# Mutational analysis of a minibinder against an F420-dependent oxidoreductase

The target was a TIGR03618 family F420-dependent PPOX class oxidoreductase from Chloroflexota.

Target sequence: MPNIDDITPALAQQNTVVFTTYRRDGMPQQSLVSAGRFEDGFAFTTRMRNAKYLNLRRDPRCAMMLIGAGYRGYAVLDGEADVRSPETAEPDQLRLDLRAVYQAAAGREHPDWAEYDAVMAEQGRAVILLRPARIVAQGLG

Starting binder sequence: DDEYEDFFEDIGKLLLLAVNEKDEKYREFFYEMAKNLMYSDKMKEYLSDGDNGKEFIKRVKEDAKHFAFKEELERFLELFEELYDEFFQ

Folding the sequences together gives this model.
Amino acid sequence: MPNIDDITPALAQQNTVVFTTYRRDGMPQQSLVSAGRFEDGFAFTTRMRNAKYLNLRRDPRCAMMLIGAGYRGYAVLDGEADVRSPETAEPDQLRLDLRAVYQAAAGREHPDWAEYDAVMAEQGRAVILLRPARIVAQGLG
Amino acid sequence: DDEYEDFFEDIGKLLLLAVNEKDEKYREFFYEMAKNLMYSDKMKEYLSDGDNGKEFIKRVKEDAKHFAFKEELERFLELFEELYDEFFQ
């Protein structure tokens, strides 16, 4: 059975994934996110006004689907989101978490962390951390 | 739920994938996906209403400046301009 360590190298090669949340009517709502390895799961940032954020505040169930580099193989991870935002998290820790998630997803440091912090605060950005409860993978390696 | 914010981000991410893709076939694929999402009936209706089209263009450019740098950003902005100039003819 695949585990987090099998997923991390694939994500480092191609970090854009399909992310699934659930609308009020129970139907899935999917979008693209840039994800990176963070703590014991995978995380990305989004704005509090995005549908995916609003959906997760109501219903923390979610999933990610990664298509492997070269479009070989895939993984699906599902579980519940840990939502860290101006509404739920300590400001100083959120600032650090946002930086760490950016660096993990982008594979590089931001050229101006002070500017990054200011923009993330202005945009009302949150960290969404998925800790996988289940992983299904085929063909990643 | 403001699903249009997610659509703005989707279009931007697809264009960024196109800019960074080394294989021409996959570059064209990502660009065409962004175009198809933008040309969907729902997006056309939304972008044609009031100032939504102008706000869309502004938002995508602002986001790109924080996630793309130097040559990558230049390529992104050129590709995005091509997309929206064609759309808003």
């Amino acid at each position: 059975m695949p585990n987090i360590d099998d997923i991390t190298p694939a994500l480092a090669q191609q970090n854009t994934v399909v992310f699934t949340t659930y609308r009020r009517d129970g139907m899935p709502q999917q979008s693209l996110v840039s994800a990176g390895r963070f703590e014991d799961g995978f995380a990305f940032t989004t704005r509090m006004r995005n549908a995916k954020y609003l959906n997760l505040r109501r219903d923390p169930r979610c999933a990610m689907m990664l298509i492997g580099a070269g479009y070989r193989g895939y993984a699906v991870l599902d579980g519940e989101a840990d939502v860290r935002s101006p509404e739920t998290a300590e400001p100083d820790q959120l600032r650090l978490d946002l930086r760490a998630v950016y660096q993990a997803a982008a594979g590089r440091e931001h050229p101006d962390w002070a500017e990054y912090d200011a923009v993330m605060a202005e945009q009302g950005r949150a960290v969404i951390l998925l800790r996988p409860a289940r992983i299904v993978a085929q063909g990643l390696g | 739920d403001d699903e249009y914010e997610d659509f703005f981000e989707d279009i931007g991410k697809l264009l960024l994938l196109a800019v960074n893709e080394k294989d021409e076939k996959y570059r064209e694929f990502f660009y065409e996906m962004a175009k198809n999402l933008m040309y969907s009936d729902k997006m056309k209706e939304y972008l044609s209403d009031g100032d939504n089209g102008k706000e869309f263009i502004k938002r995508v450019k602002e986001d790109a400046k924080h996630f793309a740098f130097k040559e990558e950003l230049e390529r992104f902005l050129e590709l995005f301009e091509e997309l929206y100039d064609e759309f808003f003819q």

All structures and binding effects were predicted rather than measured, and experiments might disagree with them.

## Helices 1, 2 and 4 and their target partners

The first mutant combined binder mutations Glu5 to Tyr and Phe67 to Met, and predicted affinity was essentially unchanged. On helix 1, Glu5 had formed a salt bridge with target Arg47, whereas tyrosine lay against target Arg49 and hydrogen-bonded to it. On helix 4, methionine only grazed target Tyr102, where Phe67 had packed, and binder Glu72 lost its salt bridge to target Arg108. The starting design remained the running best.

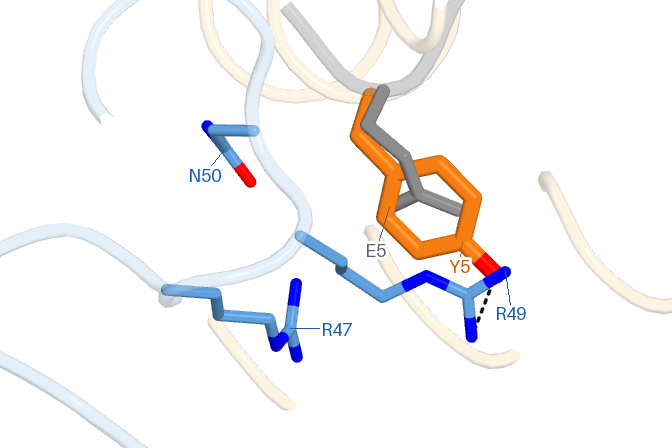
Glu5 to Tyr, with the old side chain in gray, the new one in orange and target Arg47, Arg49 and Asn50 in blue. In every panel, a dashed line is a polar contact in that particular model; only those that persist from model to model count as bonds in the text.

Asp63 to Tyr with Phe67 to Gln was predicted to impair binding severely. These helix 4 positions had supplied a salt bridge to target Arg47 and packing against target Tyr102, respectively. The mutant could not be placed reliably on the target, perhaps because it gave up a complementary charge and a nonpolar contact together.

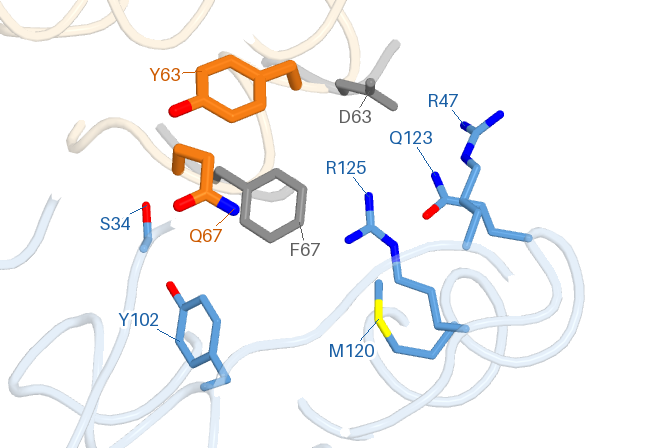
Asp63 to Tyr and Phe67 to Gln near target Arg47, Tyr102, Met120 and Arg125.

With Lys13 to Leu and Phe67 to Met, computed binding stayed about level. Leucine kept the helix 1 packing against target Leu32 and Val33 but lost the hydrogen bond to target Ser34, while Met67 found no stable partner. The hydrocarbon portion of Lys13 may therefore have mattered more than its amine. Neither mutation was kept.

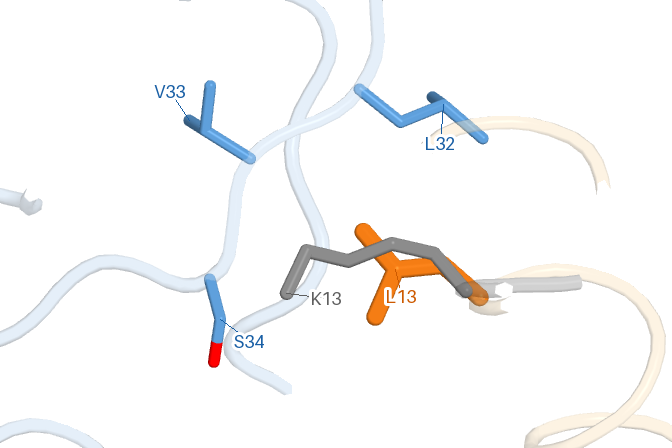
Lys13 to Leu beside target Leu32, Val33 and Ser34.

For Asp6 to Asn with Glu9 to Gln, predicted affinity decreased sharply. Both helix 1 acids had hydrogen-bonded to target Asn50 and paired with target Lys52, and Asp6 had also bonded to the backbone of target Ala51 and Lys52. No dependable pose emerged. Amides preserve size and can still hydrogen-bond, which suggested that negative charge was needed at one or both positions.

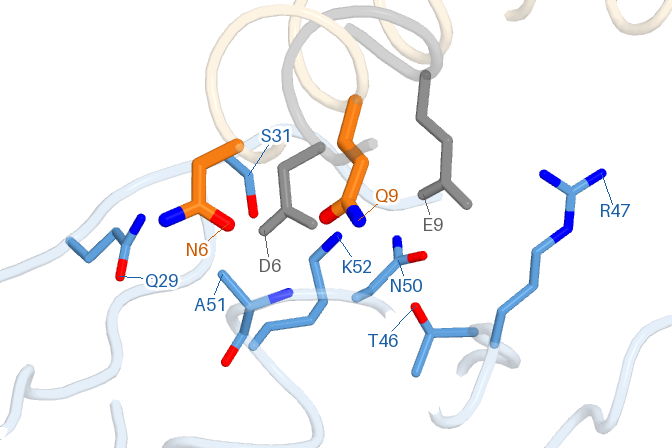
Asp6 to Asn and Glu9 to Gln, laid onto the earlier design's pose, with target Asn50, Ala51 and Lys52.

The mutant carrying Asp1 to Glu and Asp6 to Ile was far inferior by the score. Asp1, at the binder's N terminus, had only brushed the target, and glutamate preserved its charge. Although the new contacts were unresolved, the likelier cause was isoleucine, whose side chain can neither accept backbone hydrogen bonds nor pair with target Lys52.

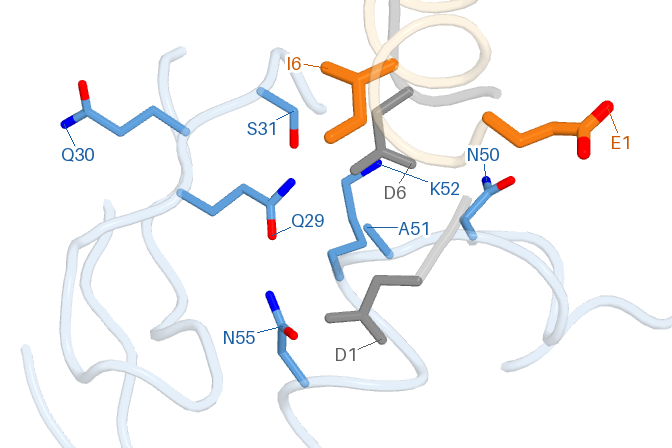
Asp1 to Glu and Asp6 to Ile near target Gln29, Asn50, Ala51 and Lys52.

Tyr26 to Phe with Phe67 to Tyr made little difference to computed binding. On helix 2, Phe26 rested against target Tyr71 as tyrosine had, suggesting that the hydroxyl was dispensable. Tyr67 lost the packing with target Tyr102 and only skimmed target Arg108, and binder Asp10 stopped packing against target Leu32. The running best did not change.

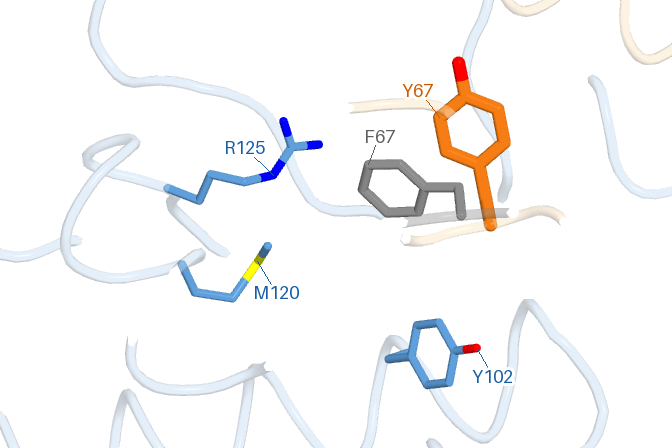
Phe67 to Tyr with target Tyr102, Met120 and Arg125.

## Helix 1 and the target surface around Leu32 and Lys52

With Glu3 to Asp and Asp10 to Arg, computed binding went down. Binder Glu3 had been marginal to the interface, whereas Asp10 had nestled against target Ser31 and Leu32 and hydrogen-bonded to the Leu32 backbone. The mutant's placement was uncertain, but a long, positive side chain was probably a poor substitute for a short acidic one.

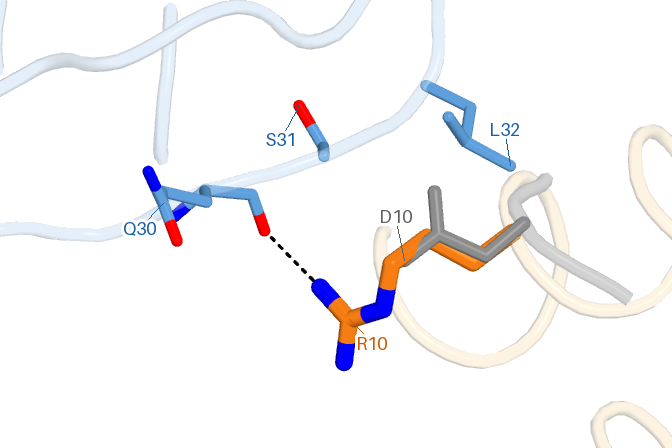
Asp10 to Arg beside target Gln30, Ser31 and Leu32.

Asp1 to Ala with Glu9 to Phe was expected to give a much weaker binder. Asp1 had contributed little contact, but Glu9 had engaged target Asn50, Lys52 and Arg125. No reliable complex was obtained, plausibly because a phenyl ring offered this polar, positive patch neither a countercharge nor comparable hydrogen bonding.

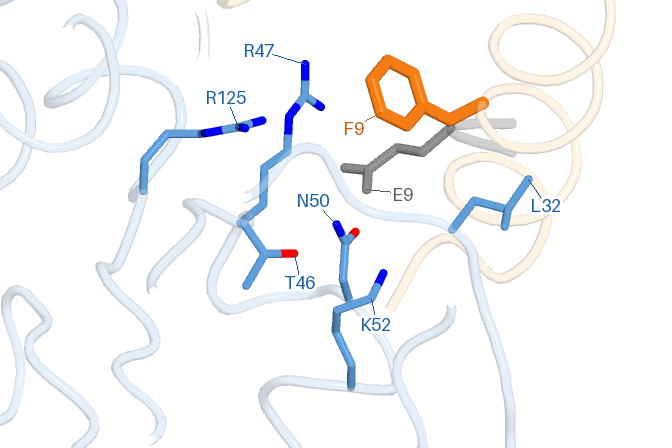
Glu9 to Phe among target Asn50, Lys52 and Arg125.

Glu5 to Asp together with Lys13 to Ala was predicted to impair binding. Glu5 had paired with target Arg47 and lain along target Arg49 and Asn50, while Lys13 had covered target Leu32 and Val33. Both mutations shortened a side chain, and the resulting contacts could not be assigned. Aspartate may have lacked the necessary reach, or alanine may have surrendered the packing that leucine had preserved.

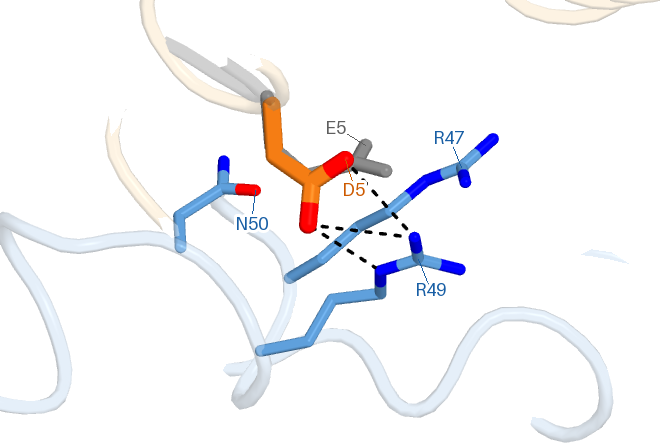
Glu5 to Asp near target Arg47, Arg49 and Asn50.

Combining Asp6 to Phe with Leu14 to Val greatly decreased predicted affinity. The mutations removed the carboxylate held by target Asn50, Ala51 and Lys52 and shortened a side chain that had leaned on target Leu32. The pose was indeterminate. Earlier results pointed to Asp6, although a cost from valine could not be excluded.

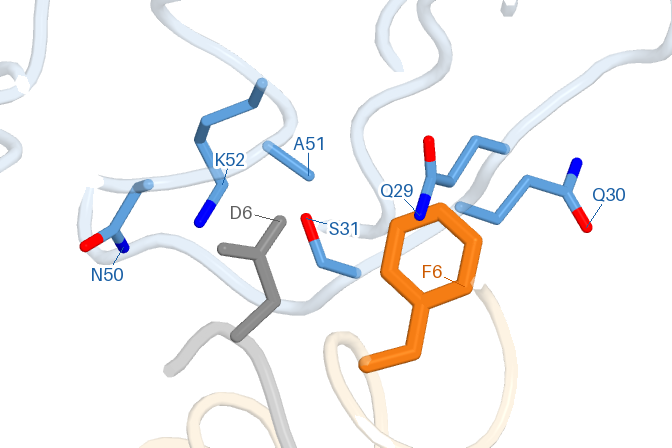
Asp6 to Phe, laid onto the earlier design's pose, with target Ser31, Asn50, Ala51 and Lys52.

When Asp1 to Ile accompanied Asp10 to Leu, computed binding went down steeply. Of the two binder residues, only Asp10 had made firm contact, including its hydrogen bond to the backbone of target Leu32. The mutant had no well-defined position on the target. Leucine resembles aspartate in shape, but its side chain cannot accept a hydrogen bond and might have left that backbone without a partner.

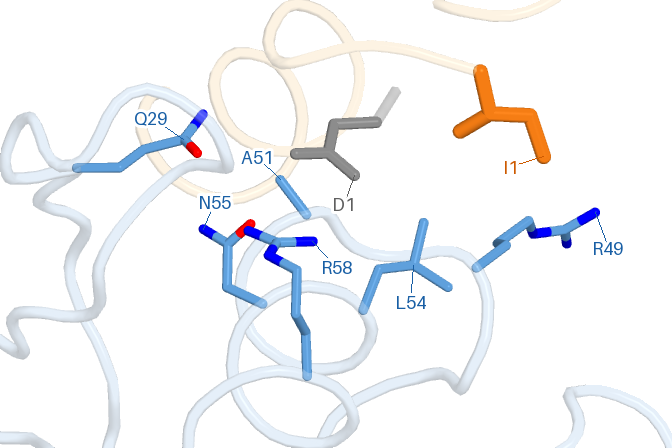
Asp1 to Ile near target Gln29, Ala51, Asn55 and Arg58.

The next mutant, Asp1 to Glu with Asp6 to Gln, was markedly inferior by the score. It yielded no trustworthy structure to compare with the Asp6 network at target Asn50, Ala51 and Lys52. Glutamine is polar but neutral and longer than aspartate. Taken with the asparagine, isoleucine and phenylalanine mutants, the result suggested that this site preferred a carboxylate, although position 6 was never changed alone.

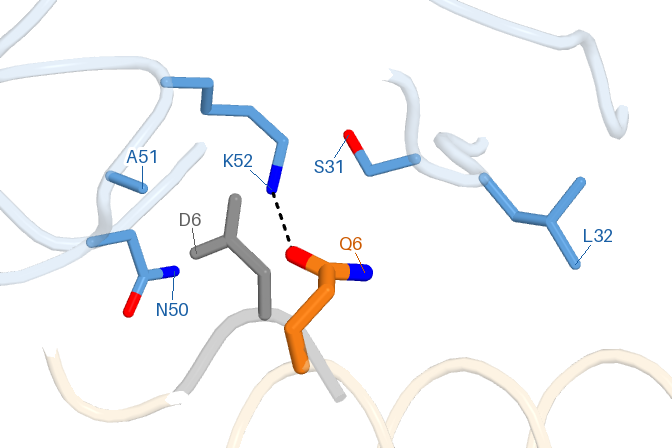
Asp6 to Gln beside target Ser31, Asn50, Ala51 and Lys52.

## Helices 1 and 4 and the binder's loops

Glu9 to Leu with Phe67 to Tyr was expected to produce a far weaker binder. The mutations removed the charge that had paired with target Lys52 and Arg125 and added a hydroxyl to the ring beside target Tyr102. The new arrangement was unclear. Because Tyr67 had been tolerated in an earlier mutant, loss of the helix 1 glutamate was the more probable cause.

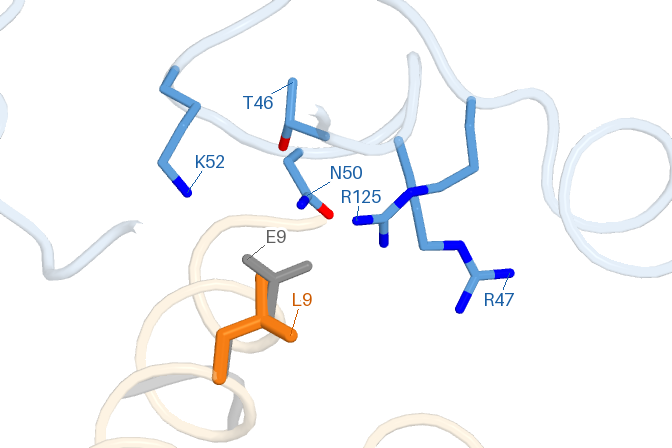
Glu9 to Leu with target Thr46, Asn50, Lys52 and Arg125.

After Glu21 to Met and His66 to Phe were introduced, predicted affinity decreased substantially. Glu21, in a binder loop, had been in light contact with target Tyr71, and His66 on helix 4 had rested on target Val119. These modest contacts did not explain so large a loss, and the mutant gave no reliable pose to examine.

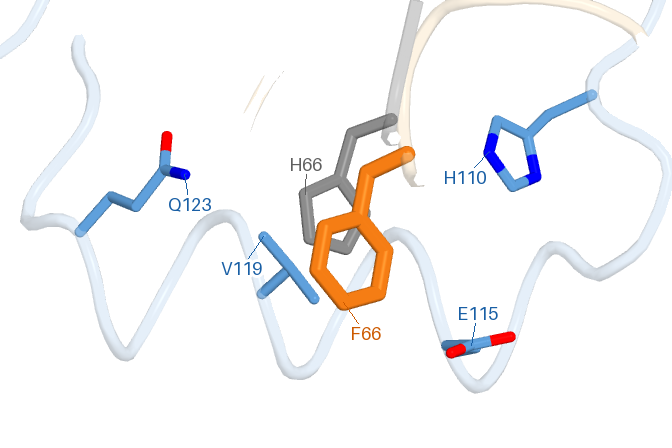
His66 to Phe among target His110, Glu115, Val119 and Gln123.

The pairing of Asp10 to Asn and Lys13 to Ile was inferior by the score. Both helix 1 residues had packed against target Leu32, with Asp10 hydrogen-bonding to its backbone and Lys13 to target Ser34. Their replacements could not be located with confidence. Asparagine is generally a weaker hydrogen-bond acceptor than aspartate, and isoleucine lacks lysine's amine, so this mutant alone did not show which was responsible. The starting design was still the running best.

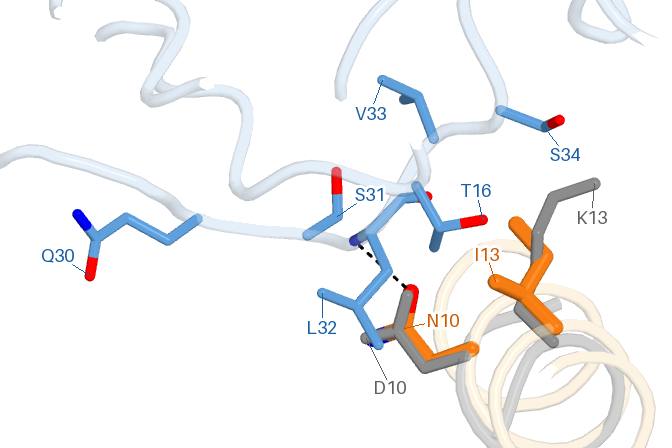
Asp10 to Asn and Lys13 to Ile along target Ser31, Leu32, Val33 and Ser34.

Asp2 to Gly with His66 to Gln was predicted to improve binding greatly. In the binder's N-terminal loop, Asp2 had only grazed the target, whereas Gly2 formed a backbone-to-backbone hydrogen bond with target Ala51, perhaps because the absence of a side chain allowed a closer approach. Gln66 retained the packing against target Val119 and added hydrogen bonds to target His110 and Glu115, with its backbone also bonding to His110. A flexible amide may have suited these polar neighbors, to which the phenylalanine side chain tried earlier could offer no such bonds.

Elsewhere, binder Glu9 gained a hydrogen bond to target Thr46, and binder Phe67 packed against target Met120. The salt bridges from binder Glu5 to target Arg47 and from Glu9 to target Arg125 were lost, as was the packing of binder Asp6 against target Asn50. The gain could not be assigned to either mutation alone, and both were carried forward in the new running best.

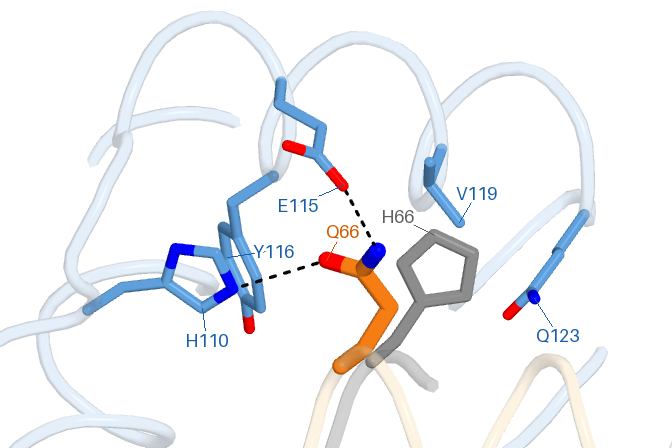
His66 to Gln with target His110, Glu115, Tyr116 and Val119.

On this background, Phe67 to Met and Phe69 to Glu left predicted affinity about where it had been. Met67 stayed against target Tyr102, gave up packing with target Met120 and Arg125, and hydrogen-bonded through its backbone to target Arg108. In the following binder loop, Glu69 exchanged the ring's contact with target Pro111 for a salt bridge to Arg108. Binder Gln66 also lost its backbone bond to target His110. Gains and losses appeared to cancel, and neither mutation was retained.

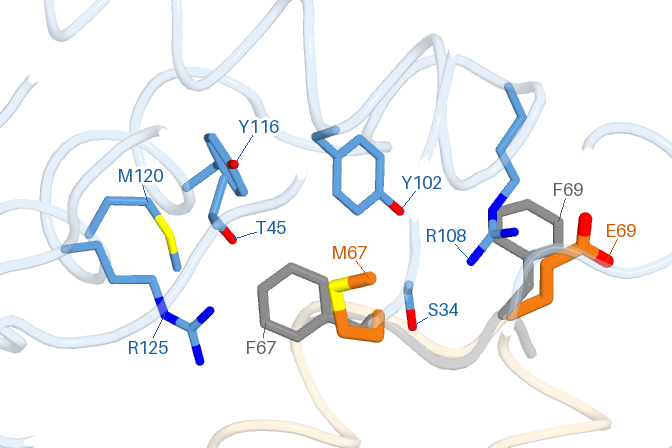
Phe67 to Met and Phe69 to Glu near target Tyr102, Arg108, Met120 and Arg125.

With Lys13 to Ile and Arg59 to Ile, computed binding went up. Ile13 preserved the packing against target Leu32 and Val33 without the hydrogen bond to target Ser34. On helix 4, Arg59 had placed a positive charge near target Arg49, whereas Ile59 was neutral and made only glancing contact with target Arg47. Binder Glu55 and Glu62 formed new salt bridges to target Arg49 and Arg47, respectively, and binder Asp6 packed against target Lys52. Binder Glu21 and Phe30 lost contacts with target Tyr71, as did Phe67 with target Met120.

Relief of charge repulsion was a plausible explanation, although the two mutations were not separated. The presence of Ile13 here also hinted that Asn10 had caused the loss in their earlier pairing, albeit on a different background. This mutant became the running best.

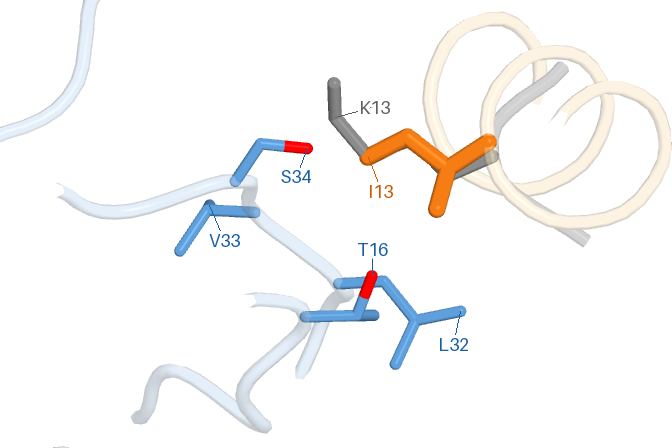
Lys13 to Ile beside target Thr16, Leu32, Val33 and Ser34.

## The interface as a whole

The best design overall carried Asp2 to Gly, Lys13 to Ile, Arg59 to Ile and His66 to Gln. It was expected to be a much stronger binder than the starting design, and its interface was modelled with confidence.

Final binder sequence: DGEYEDFFEDIGILLLLAVNEKDEKYREFFYEMAKNLMYSDKMKEYLSDGDNGKEFIKIVKEDAKQFAFKEELERFLELFEELYDEFFQ

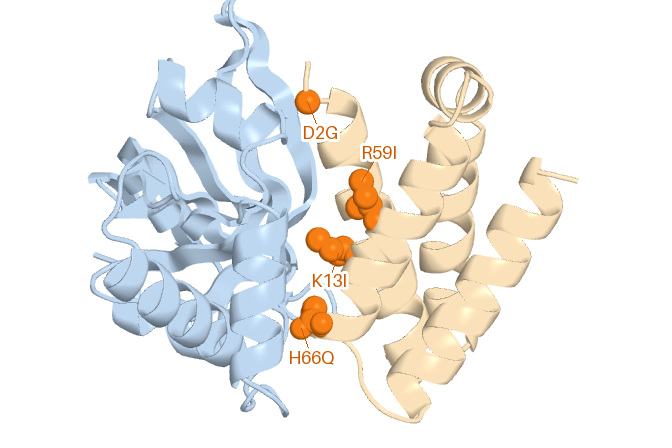
The final complex, with the target in pale blue, the binder in pale orange and the side chains that differ from the start as orange spheres.

The predictions favored an acidic face on binder helix 1, with Asp6 and Glu9 engaging the target around Asn50 and Lys52, and Asp10 bonding to the backbone of target Leu32. Every mutant that replaced one of these acids was inferior by the score, though each carried a second mutation. Beside them, nonpolar side chains at binder positions 13, 14 and 17 covered target Leu32, Val33 and Thr16, and an aromatic ring at position 26 met target Tyr71. Glycine at position 2 and glutamine at position 66 were favored as a pair, adding hydrogen bonds to target Ala51, His110 and Glu115.

On helix 4, the preferred design presented Glu55, Glu62 and Asp63 to the target's Arg47, Arg49 and Arg125, with a neutral residue at position 59. Binder Phe67, Phe69 and Glu72 completed the interface around target Tyr102 and Arg108, where the choice of side chain at positions 67 and 69 seemed less strict. The predictions argued against amide or hydrophobic replacements at positions 6, 9 and 10 and against arginine at position 10. More tentatively, they disfavored positive charge near the target's arginines, loss of the acid at position 63, phenylalanine at position 66, and shortening positions 5 and 13 together.